Engineer: The target is an ABM domain-containing protein from Phaeosphaeriaceae: MAASATPQAAITTSVHVKVIVDPVNTAAFLAALKRAQTVVTALPESVSWELYHKPEAPGEFRYTENWNASLEWIMAAAAENEACQEYFATTEKMLIKPREMEVWTRMDGDGWVVLKE

The starting binder is a nanobody, numbered sequentially along its chain: QVQLVESGGGLVQPGGSLRLSCAASGFTPSNSIMGWFRQDPGKEREFVAALSWGAGLAAYADSVKGRFTISRDNAKNTLYLQMNNPKPEDTAVYYCARHVKKGYTSDPRAYEYWGQGTQVTVSS

The predicted pose of the binder on its target:
């Protein structure tokens, strides 16, 4: 049995978020995001979480949340979570554009999932 | 007092568009999941779409994906349903609702507060 492969077969939902903040707000934005990330990744249903930036485009970020949960569960959990509520309320005024949120299902099987050490 | 008041219903032709509004008062929407449901006479309410207000995450019934968009205006405390390319089977009374109980956002039993509804009729 391949225990490391089994947890990745459990990802049902991937949430991809693009945010663009005024660069003057970068430090405040990242502080707020870190607090939300900490609470989110403490949940057993959270499988992985990554933040990306483009050095040539200050203020532009993308983060990916991989979940072992349905979208509906994730929506309810975020609505009940005080840290998530604070994050959205605090950061909304920092954004130059509305958040772009996409929801995807990971393609399991046929070797599309490859994890390296 | 929680109040939800729908507006914007009416007659629309197939392939056209219509935007429904739901004015919300008596609560802080940022903590809420809000939904749109619809109902034919004699049937149970059918899930159309739901939105986590703070997160902006949205879920849709398969029958409306790609055609309807749920959104909100935080300054006006108003939820919207943009209905593009409506079909005759979209004819129904549309309800705005607030999710307050544990349960899936597609389950009307998880919603406690409901508006009075607005009729949408798609001509055949």
């Amino acid at each position: 049995m391949a225990a490391s492969a089994t947890p990745q077969a459990a990802i049902t939902t991937s949430v991809h978020v693009k945010v663009i903040v005024d660069p003057v707000n970068t430090a405040a934005f990242l502080a707020a995001l870190k607090r939300a990330q900490t609470v989110v990744t403490a949940l057993p249903e959270s499988v992985s979480w990554e933040l990306y930036h483009k050095p040539e485009a200050p203020g532009e970020f993308r983060y990916t949340e991989n979940w072992n949960a349905s979208l509906e569960w994730i929506m309810a959990a975020a609505a009940e979570n005080e840290a998530c509520q604070e994050y959205f309320a605090t950061t909304e005024k920092m954004l130059i554009k509305p958040r772009e949120m996409e929801v995807w299902t990971r393609m399991d099987g046929d070797g599309w999932v490859v994890l390296k050490e | 007092q929680v109040q939800l008041v729908e507006s914007g219903g009416g007659l629309v032709q197939p392939g056209g568009s219509l935007r429904l509004s739901c004015a919300a008062s008596g609560f802080t929407p940022s903590n809420s999941i809000m939904g749109w449901f619809r109902q034919d006479p004699g049937k149970e309410r059918e899930f159309v779409a739901a939105l986590s207000w703070g997160a902006g995450l949205a879920a849709y019934a398969d029958s409306v994906k790609g055609r309807f968009t749920i959104s909100r205006d935080n300054a006006k405390n108003t939820l919207y349903l943009q209905m593009n390319n409506p079909k005759p089977e979209d004819t129904a009374v549309y309800y705005c609702a607030r999710h307050v109980k544990k349960g899936y956002t597609s389950d009307p039993r998880a919603y406690e507060y409901w508006g009075q509804g607005t009729q949408v009729t798609v001509s055949s």

Where do they meet?

Analyst: Mostly on the target's helices. In the binder's CDR1, Asn31 touches target Gln85, and Ile33 lies against target Met75 and Ala79. In CDR2, Ala55 meets target Phe88, while Leu57 rests on target Leu71, Met75 and Met101. CDR3's Tyr104 touches target Glu72, and framework Asn74 hydrogen-bonds to target Glu92. All structures and binding effects here are computed, and none is measured.

Engineer: Is Ile33Phe a good or bad idea for binding?

Analyst: A bad idea; predicted affinity drops. Isoleucine fits against target Met75 and Ala79, whereas the phenylalanine variant has no reliable placement. The ring may be too bulky there, but that is an inference. The starting sequence remains the working design.

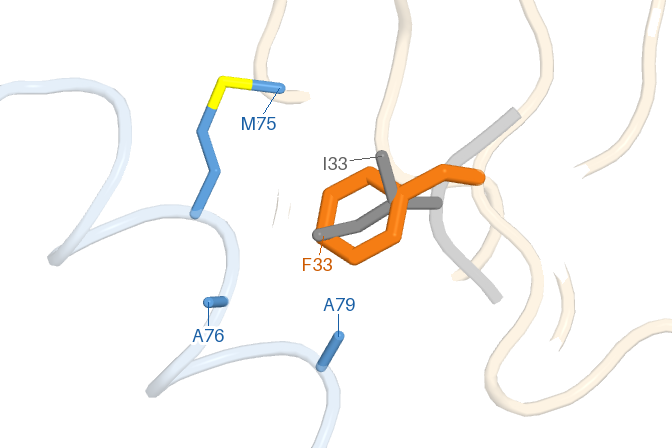
Ile33Phe beside target Met75, Ala76 and Ala79, with the old side chain gray, the new one orange and target residues blue. These views use one predicted model apiece and draw its polar contacts as dashes; the discussion ignores those that don't recur across predictions.

Engineer: Is Ser30Asn + Gly54Tyr + Leu57Glu + Ala58Leu likely to make the binder stickier?

Analyst: No, it is predicted to be less sticky, and its pose is uncertain. Originally, binder Ser30 has no stable contact, Gly54 grazes target Phe88, and Ala58 grazes target Leu71 and Met75. Putting a charge in place of the hydrophobic Leu57 is a plausible cost, though no substitution can be singled out.

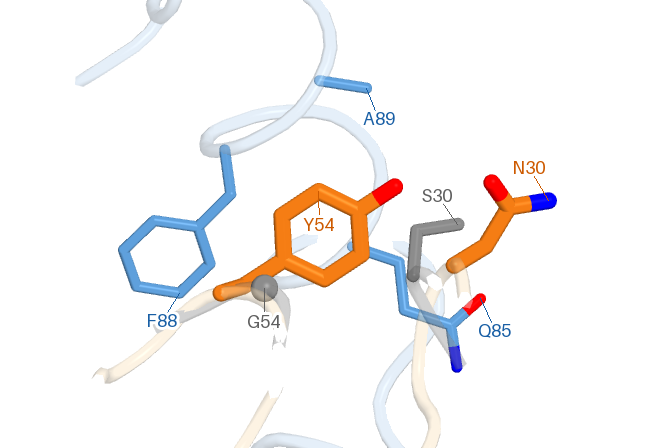
Gly54Tyr and Ser30Asn, laid onto the earlier pose, near target Gln85, Phe88 and Ala89.

Engineer: Would Ser30Val + Ile33Glu + Ser52His + Gly54Ser hurt the interaction?

Analyst: No, the predicted interaction stays about the same. In CDR1, Val30 gains target Ala89 and Glu92, but Glu33 gives up isoleucine's hold on target Met75 and Ala79. In CDR2, His52 reaches target Ala79 and Phe88, while Ser54 touches that ring and hydrogen-bonds to target Glu92 and, through backbone, Arg99. Gains and losses may cancel, and none of these is kept.

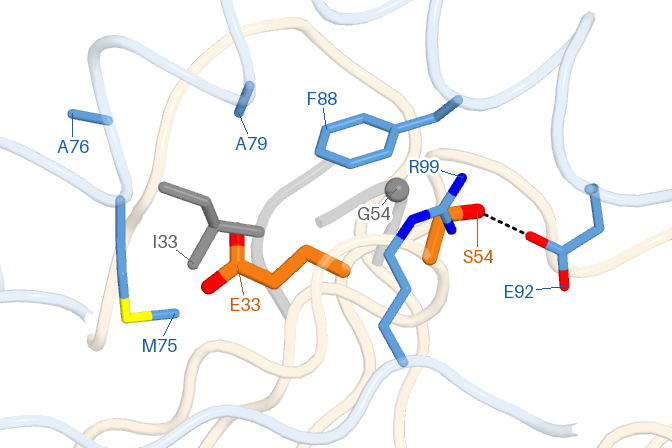
Gly54Ser and Ile33Glu with target Met75, Ala79, Phe88, Glu92 and Arg99.

Engineer: How does binding shift, if at all, with Thr105Ala?

Analyst: It shifts sharply upward in the prediction, and this becomes the working design. Both residues only brush target Glu72, though neighbouring binder Tyr104 gains target Trp73. Removing threonine's branch may let CDR3 settle against the helix, but the contacts hardly explain so large a gain.

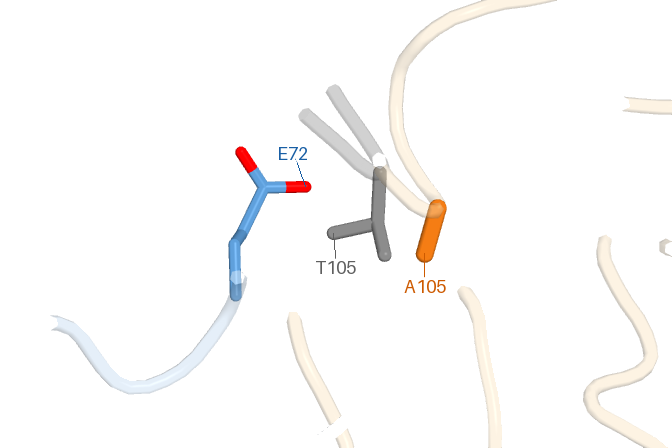
Thr105Ala beside target Glu72.

Engineer: Suppose Asn31Ile is introduced. What happens to binding?

Analyst: It is expected to weaken, so Asn31 stays. Either side chain touches target Gln85, a polar partner that offers isoleucine little. Farther off, binder Ser106 loses the backbone hydrogen bond it makes to target Glu72 in the working design, for no evident reason.

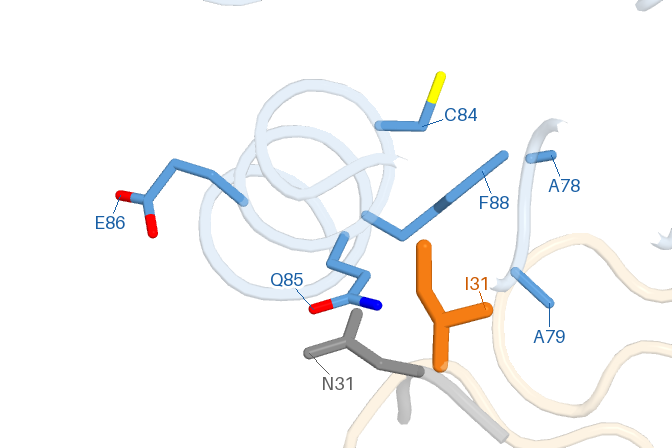
Asn31Ile near target Ala79, Gln85 and Phe88.

Engineer: Say whether Tyr104Leu raises binding.

Analyst: It doesn't; predicted binding is flat, and tyrosine stays. Leucine keeps target Trp73 but lets go of Glu72. Binder Ala59 gains target Leu71 and Glu72, and Ala105 gains that glutamate too, while binder Ser106 and Asn74 lose their hydrogen bonds to the target. An aromatic ring seems dispensable at this CDR3 position.

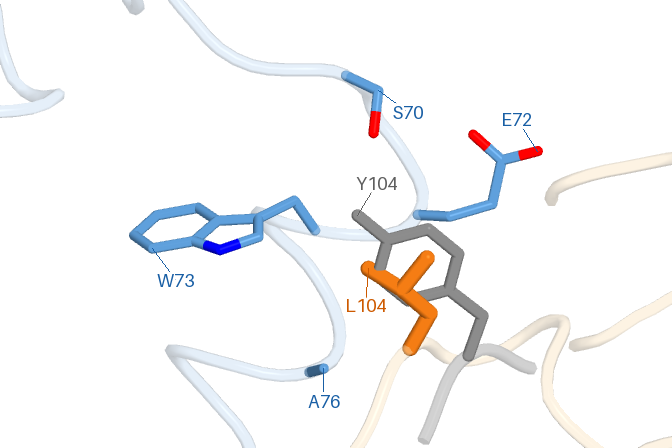
Tyr104Leu near target Glu72, Trp73 and Ala76.

Engineer: And Tyr104Trp: good idea or bad?

Analyst: Bad; modelled affinity falls. Tryptophan lies against target Glu72 and Trp73 just as tyrosine does, so the larger ring finds no new partner. The contacts don't account for the decline.

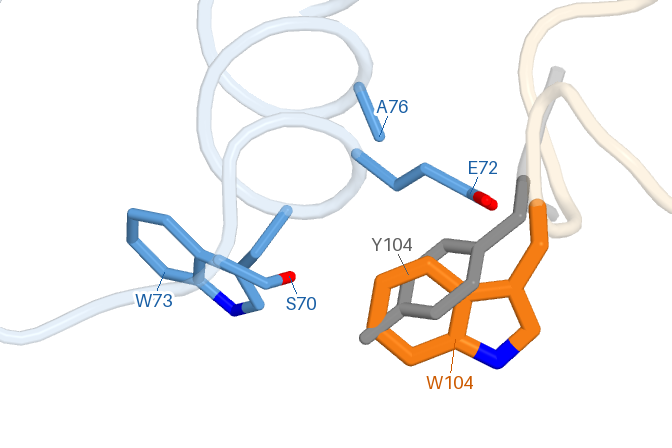
Tyr104Trp near target Glu72, Trp73 and Ala76.

Engineer: Does Tyr104Arg make the binder stickier?

Analyst: No, less sticky by prediction. Arginine forms a salt bridge with target Glu72 but abandons Trp73, and binder Asn74 loses its hydrogen bond to target Glu92. An exposed charge pair competes with water and may not repay those losses. Tyrosine stays.

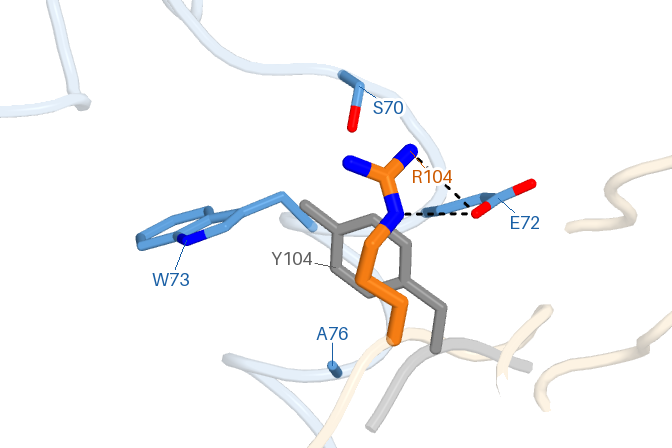
Tyr104Arg near target Glu72, Trp73 and Ala76.

Engineer: Is Gly54Ala + Ser106Asn likely to hurt the interaction?

Analyst: No, it is predicted to help, and both join the working design. In CDR2, alanine trades glycine's backbone hydrogen bond to target Arg99 for contact with Phe88, a natural partner for a methyl group. In CDR3, Asn106 rests against target Glu72 without serine's hydrogen bonds, while Ala105 gains a backbone-to-backbone bond to that glutamate. Binder Ala59 gains target Leu71 and Glu72, and Asn74 lets go of target Glu92. The credit belongs to the pair.

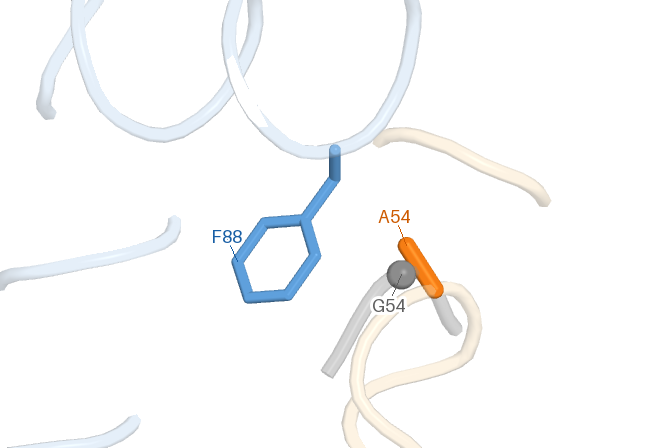
Gly54Ala beside target Phe88.

Engineer: Which way does binding move, if either, with His99Thr?

Analyst: Downward, in the model, so histidine stays. This CDR3 residue only skims target Ala76, and the shorter threonine makes no lasting contact. That is little to lose, so histidine may also support the loop's shape.

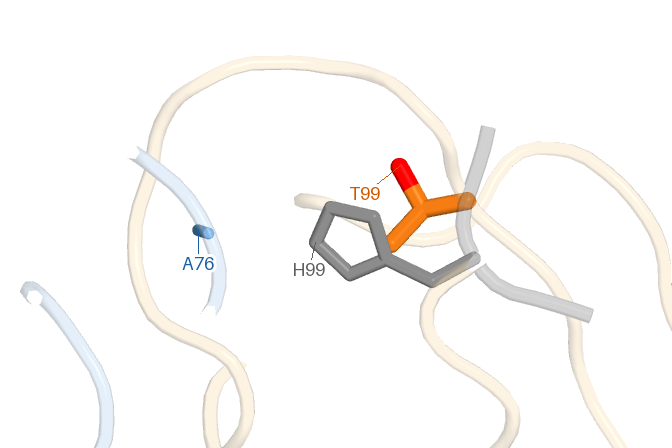
His99Thr near target Ala76.

Engineer: Suppose the binder takes Gly56Asp + Leu57Asn. What then?

Analyst: Predicted binding weakens greatly, with no dependable pose, and both are dropped. Binder Gly56 skims target Met101, and Leu57 covers target Leu71, Met75 and Met101. Polar groups would shed water there without good hydrogen-bond partners. That fits the earlier variant carrying Leu57Glu, although neither isolates position 57.

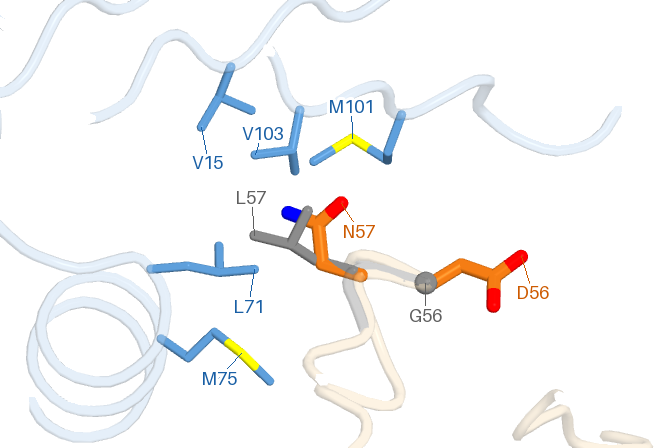
Leu57Asn and Gly56Asp, laid onto the earlier pose, near target Leu71, Met75, Met101 and Val103.

Engineer: Say whether Tyr104Leu + Ala105Pro raises binding.

Analyst: It doesn't; computed binding is level, and neither is kept. Leucine again holds target Trp73 without Glu72. Proline preserves alanine's contact with target Glu72 and Met75 but, lacking an amide hydrogen, loses the backbone bond. Its rigidity might compensate.

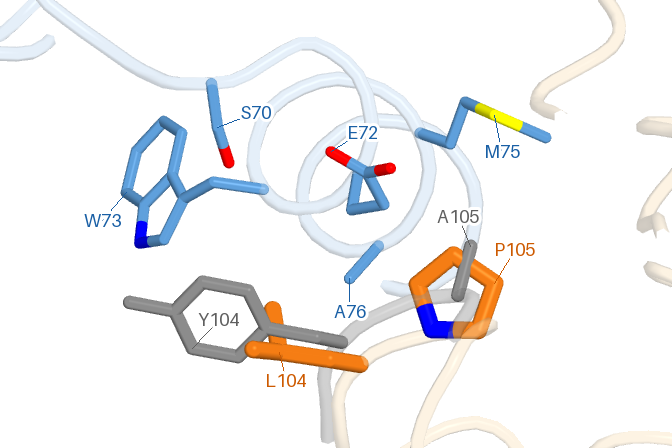
Ala105Pro and Tyr104Leu near target Glu72, Trp73 and Met75.

Engineer: Good idea or bad: Asn106Asp?

Analyst: Neither, really. Predicted binding holds steady, and asparagine stays. Aspartate lies against target Glu72 as asparagine does, now bringing like charges together. Water may screen the repulsion.

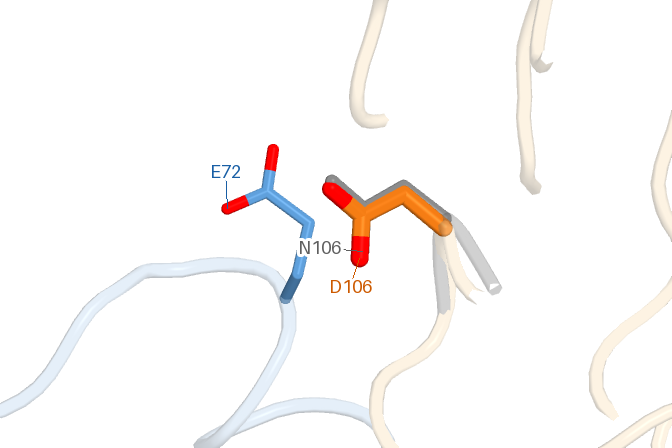
Asn106Asp beside target Glu72.

Engineer: Is Asn31Lys + Ser52Leu + Tyr104Pro + Pro108Val likely to make it stickier?

Analyst: Yes, stickier in the prediction, and all four enter the working design. Binder Ser52 only grazes target Met75, whereas leucine nestles against Met75, Ala79 and Phe88. Binder Ala59 also gains Met75. Pro104 keeps target Glu72 but releases Trp73, Lys31 brushes target Gln85 as asparagine does, and position 108 has no stable contact either way. Leucine filling a hydrophobic gap is the likeliest explanation, but it is never tried alone.

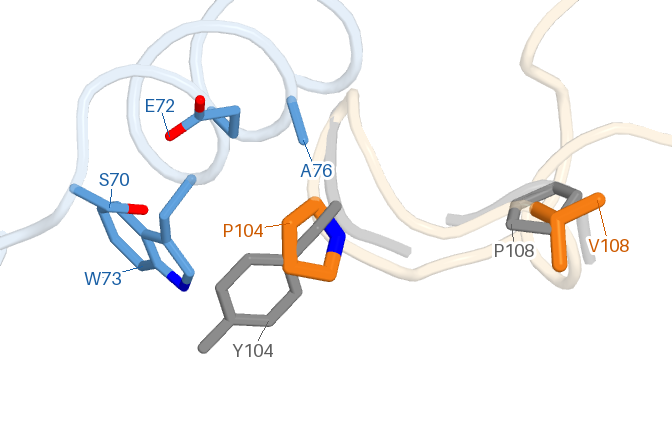
Tyr104Pro and Pro108Val, with target Glu72, Trp73 and Ala76.

Engineer: Would Leu57Phe hurt the interaction?

Analyst: No, it is expected to stay much the same. The ring leaves target Leu71 and Met75, keeps Met101, and reaches Val17, Phe88 and Arg99. Binder Leu52 also loses target Met75. One largely hydrophobic set of contacts seems to replace another, and leucine stays.

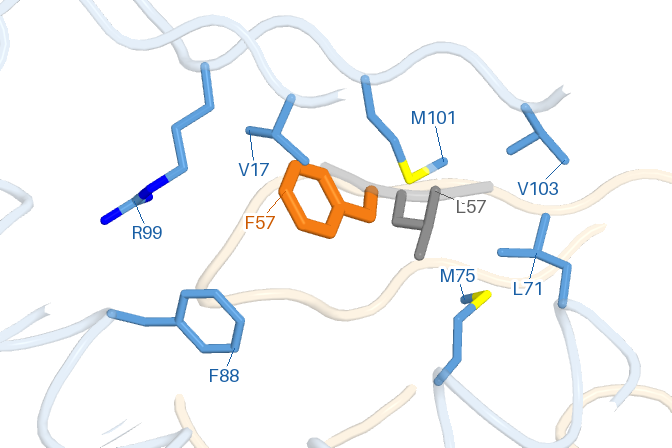
Leu57Phe among target Val17, Leu71, Met75, Phe88, Arg99 and Met101.

Engineer: How does binding respond to Ile33Val + Leu51Tyr + Leu52Trp + Asn106Gln?

Analyst: It shifts steeply downward in the model, so none is kept. Binder Trp52 adds target Ala78, but Val33 loses target Ala79, and binder Leu57 and Ala59 come off target Met75 despite new contacts elsewhere. Tyr51 only skims Met75 and Gln106 touches target Glu72, like their predecessors. Tryptophan may crowd its neighbours off the methionine, though the blame can't be assigned.

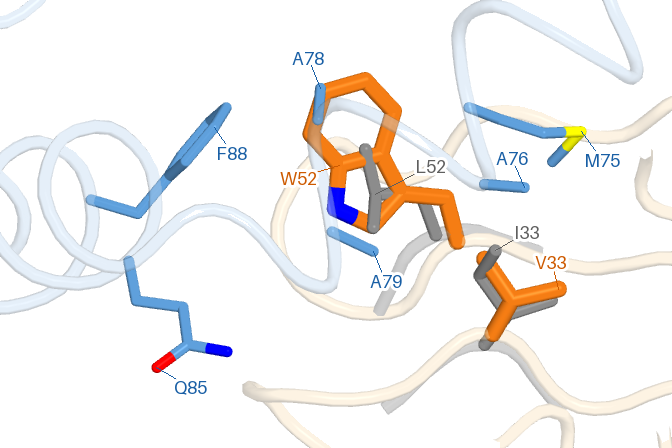
Leu52Trp and Ile33Val near target Met75, Ala78, Ala79 and Phe88.

Engineer: Suppose Leu51Tyr + Leu52Thr + Ala54Arg + Asn106Arg goes in. What happens?

Analyst: Binding is predicted to weaken greatly. Binder Arg54 keeps target Phe88, adds Ala89 and forms a salt bridge with Glu92, and Arg106 forms one with target Glu72. However, Thr52 loses target Ala79 and Phe88, while binder Pro104 loses its contact and Ala105 its backbone bond with Glu72. The bridges apparently can't offset the poorer fit. Tyr51 again just skims target Met75, but its presence in both steep declines makes it a suspect too.

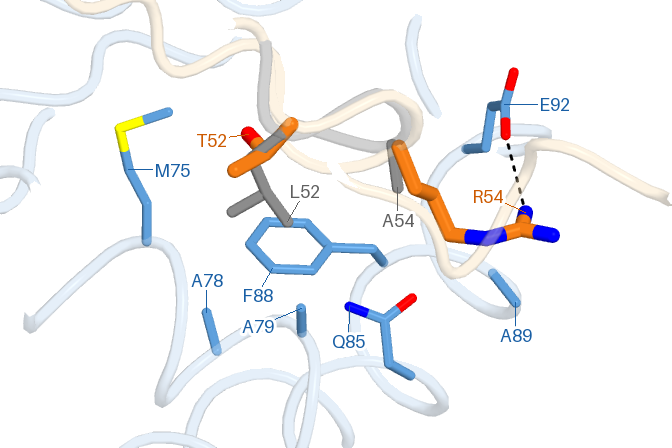
Ala54Arg and Leu52Thr near target Met75, Ala79, Phe88, Ala89 and Glu92.

Engineer: Which design comes out best overall?

Analyst: The one carrying Asn31Lys + Ser52Leu + Gly54Ala + Tyr104Pro + Thr105Ala + Ser106Asn + Pro108Val. Its predicted binding is far better than the starting design's, and its modelled interface is confident. Its sequence is: QVQLVESGGGLVQPGGSLRLSCAASGFTPSKSIMGWFRQDPGKEREFVAALLWAAGLAAYADSVKGRFTISRDNAKNTLYLQMNNPKPEDTAVYYCARHVKKGPANDVRAYEYWGQGTQVTVSS

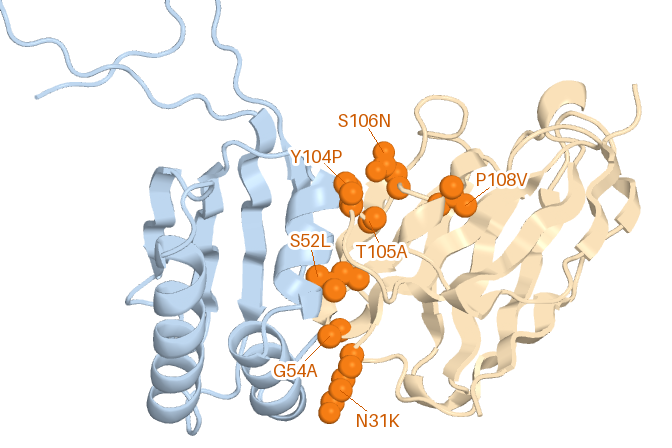
The whole final complex, with the target pale blue, the binder pale orange and side chains that differ from the start as orange spheres.

Engineer: So what does this target want from a binder?

Analyst: The predictions favor hydrophobic side chains of moderate size around target Met75. Binder Ile33 and Leu52 cover it along with Ala79, and Leu57 and Ala59 link it to Leu71, with Leu57 also reaching Met101. Phenylalanine is tolerated at 57. Target Phe88 is met by Leu52 and small alanines at 54 and 55.

At target Glu72, the predictions favor a close-fitting CDR3. Alanine in place of threonine at 105 is the clearest single gain. Position 104 accepts tyrosine, leucine or, alongside other changes, proline, and 106 accepts asparagine or aspartate. His99 is better kept than changed to threonine.

They disfavor phenylalanine at 33, isoleucine at 31, and tryptophan or arginine at 104. Less certainly, since these come in groups, they disfavor polar residues at 57, tyrosine at 51, and tryptophan or threonine at 52. Both variants that add salt bridges to the target's glutamates lose predicted affinity, so a snug fit appears to matter more here than pairing charges.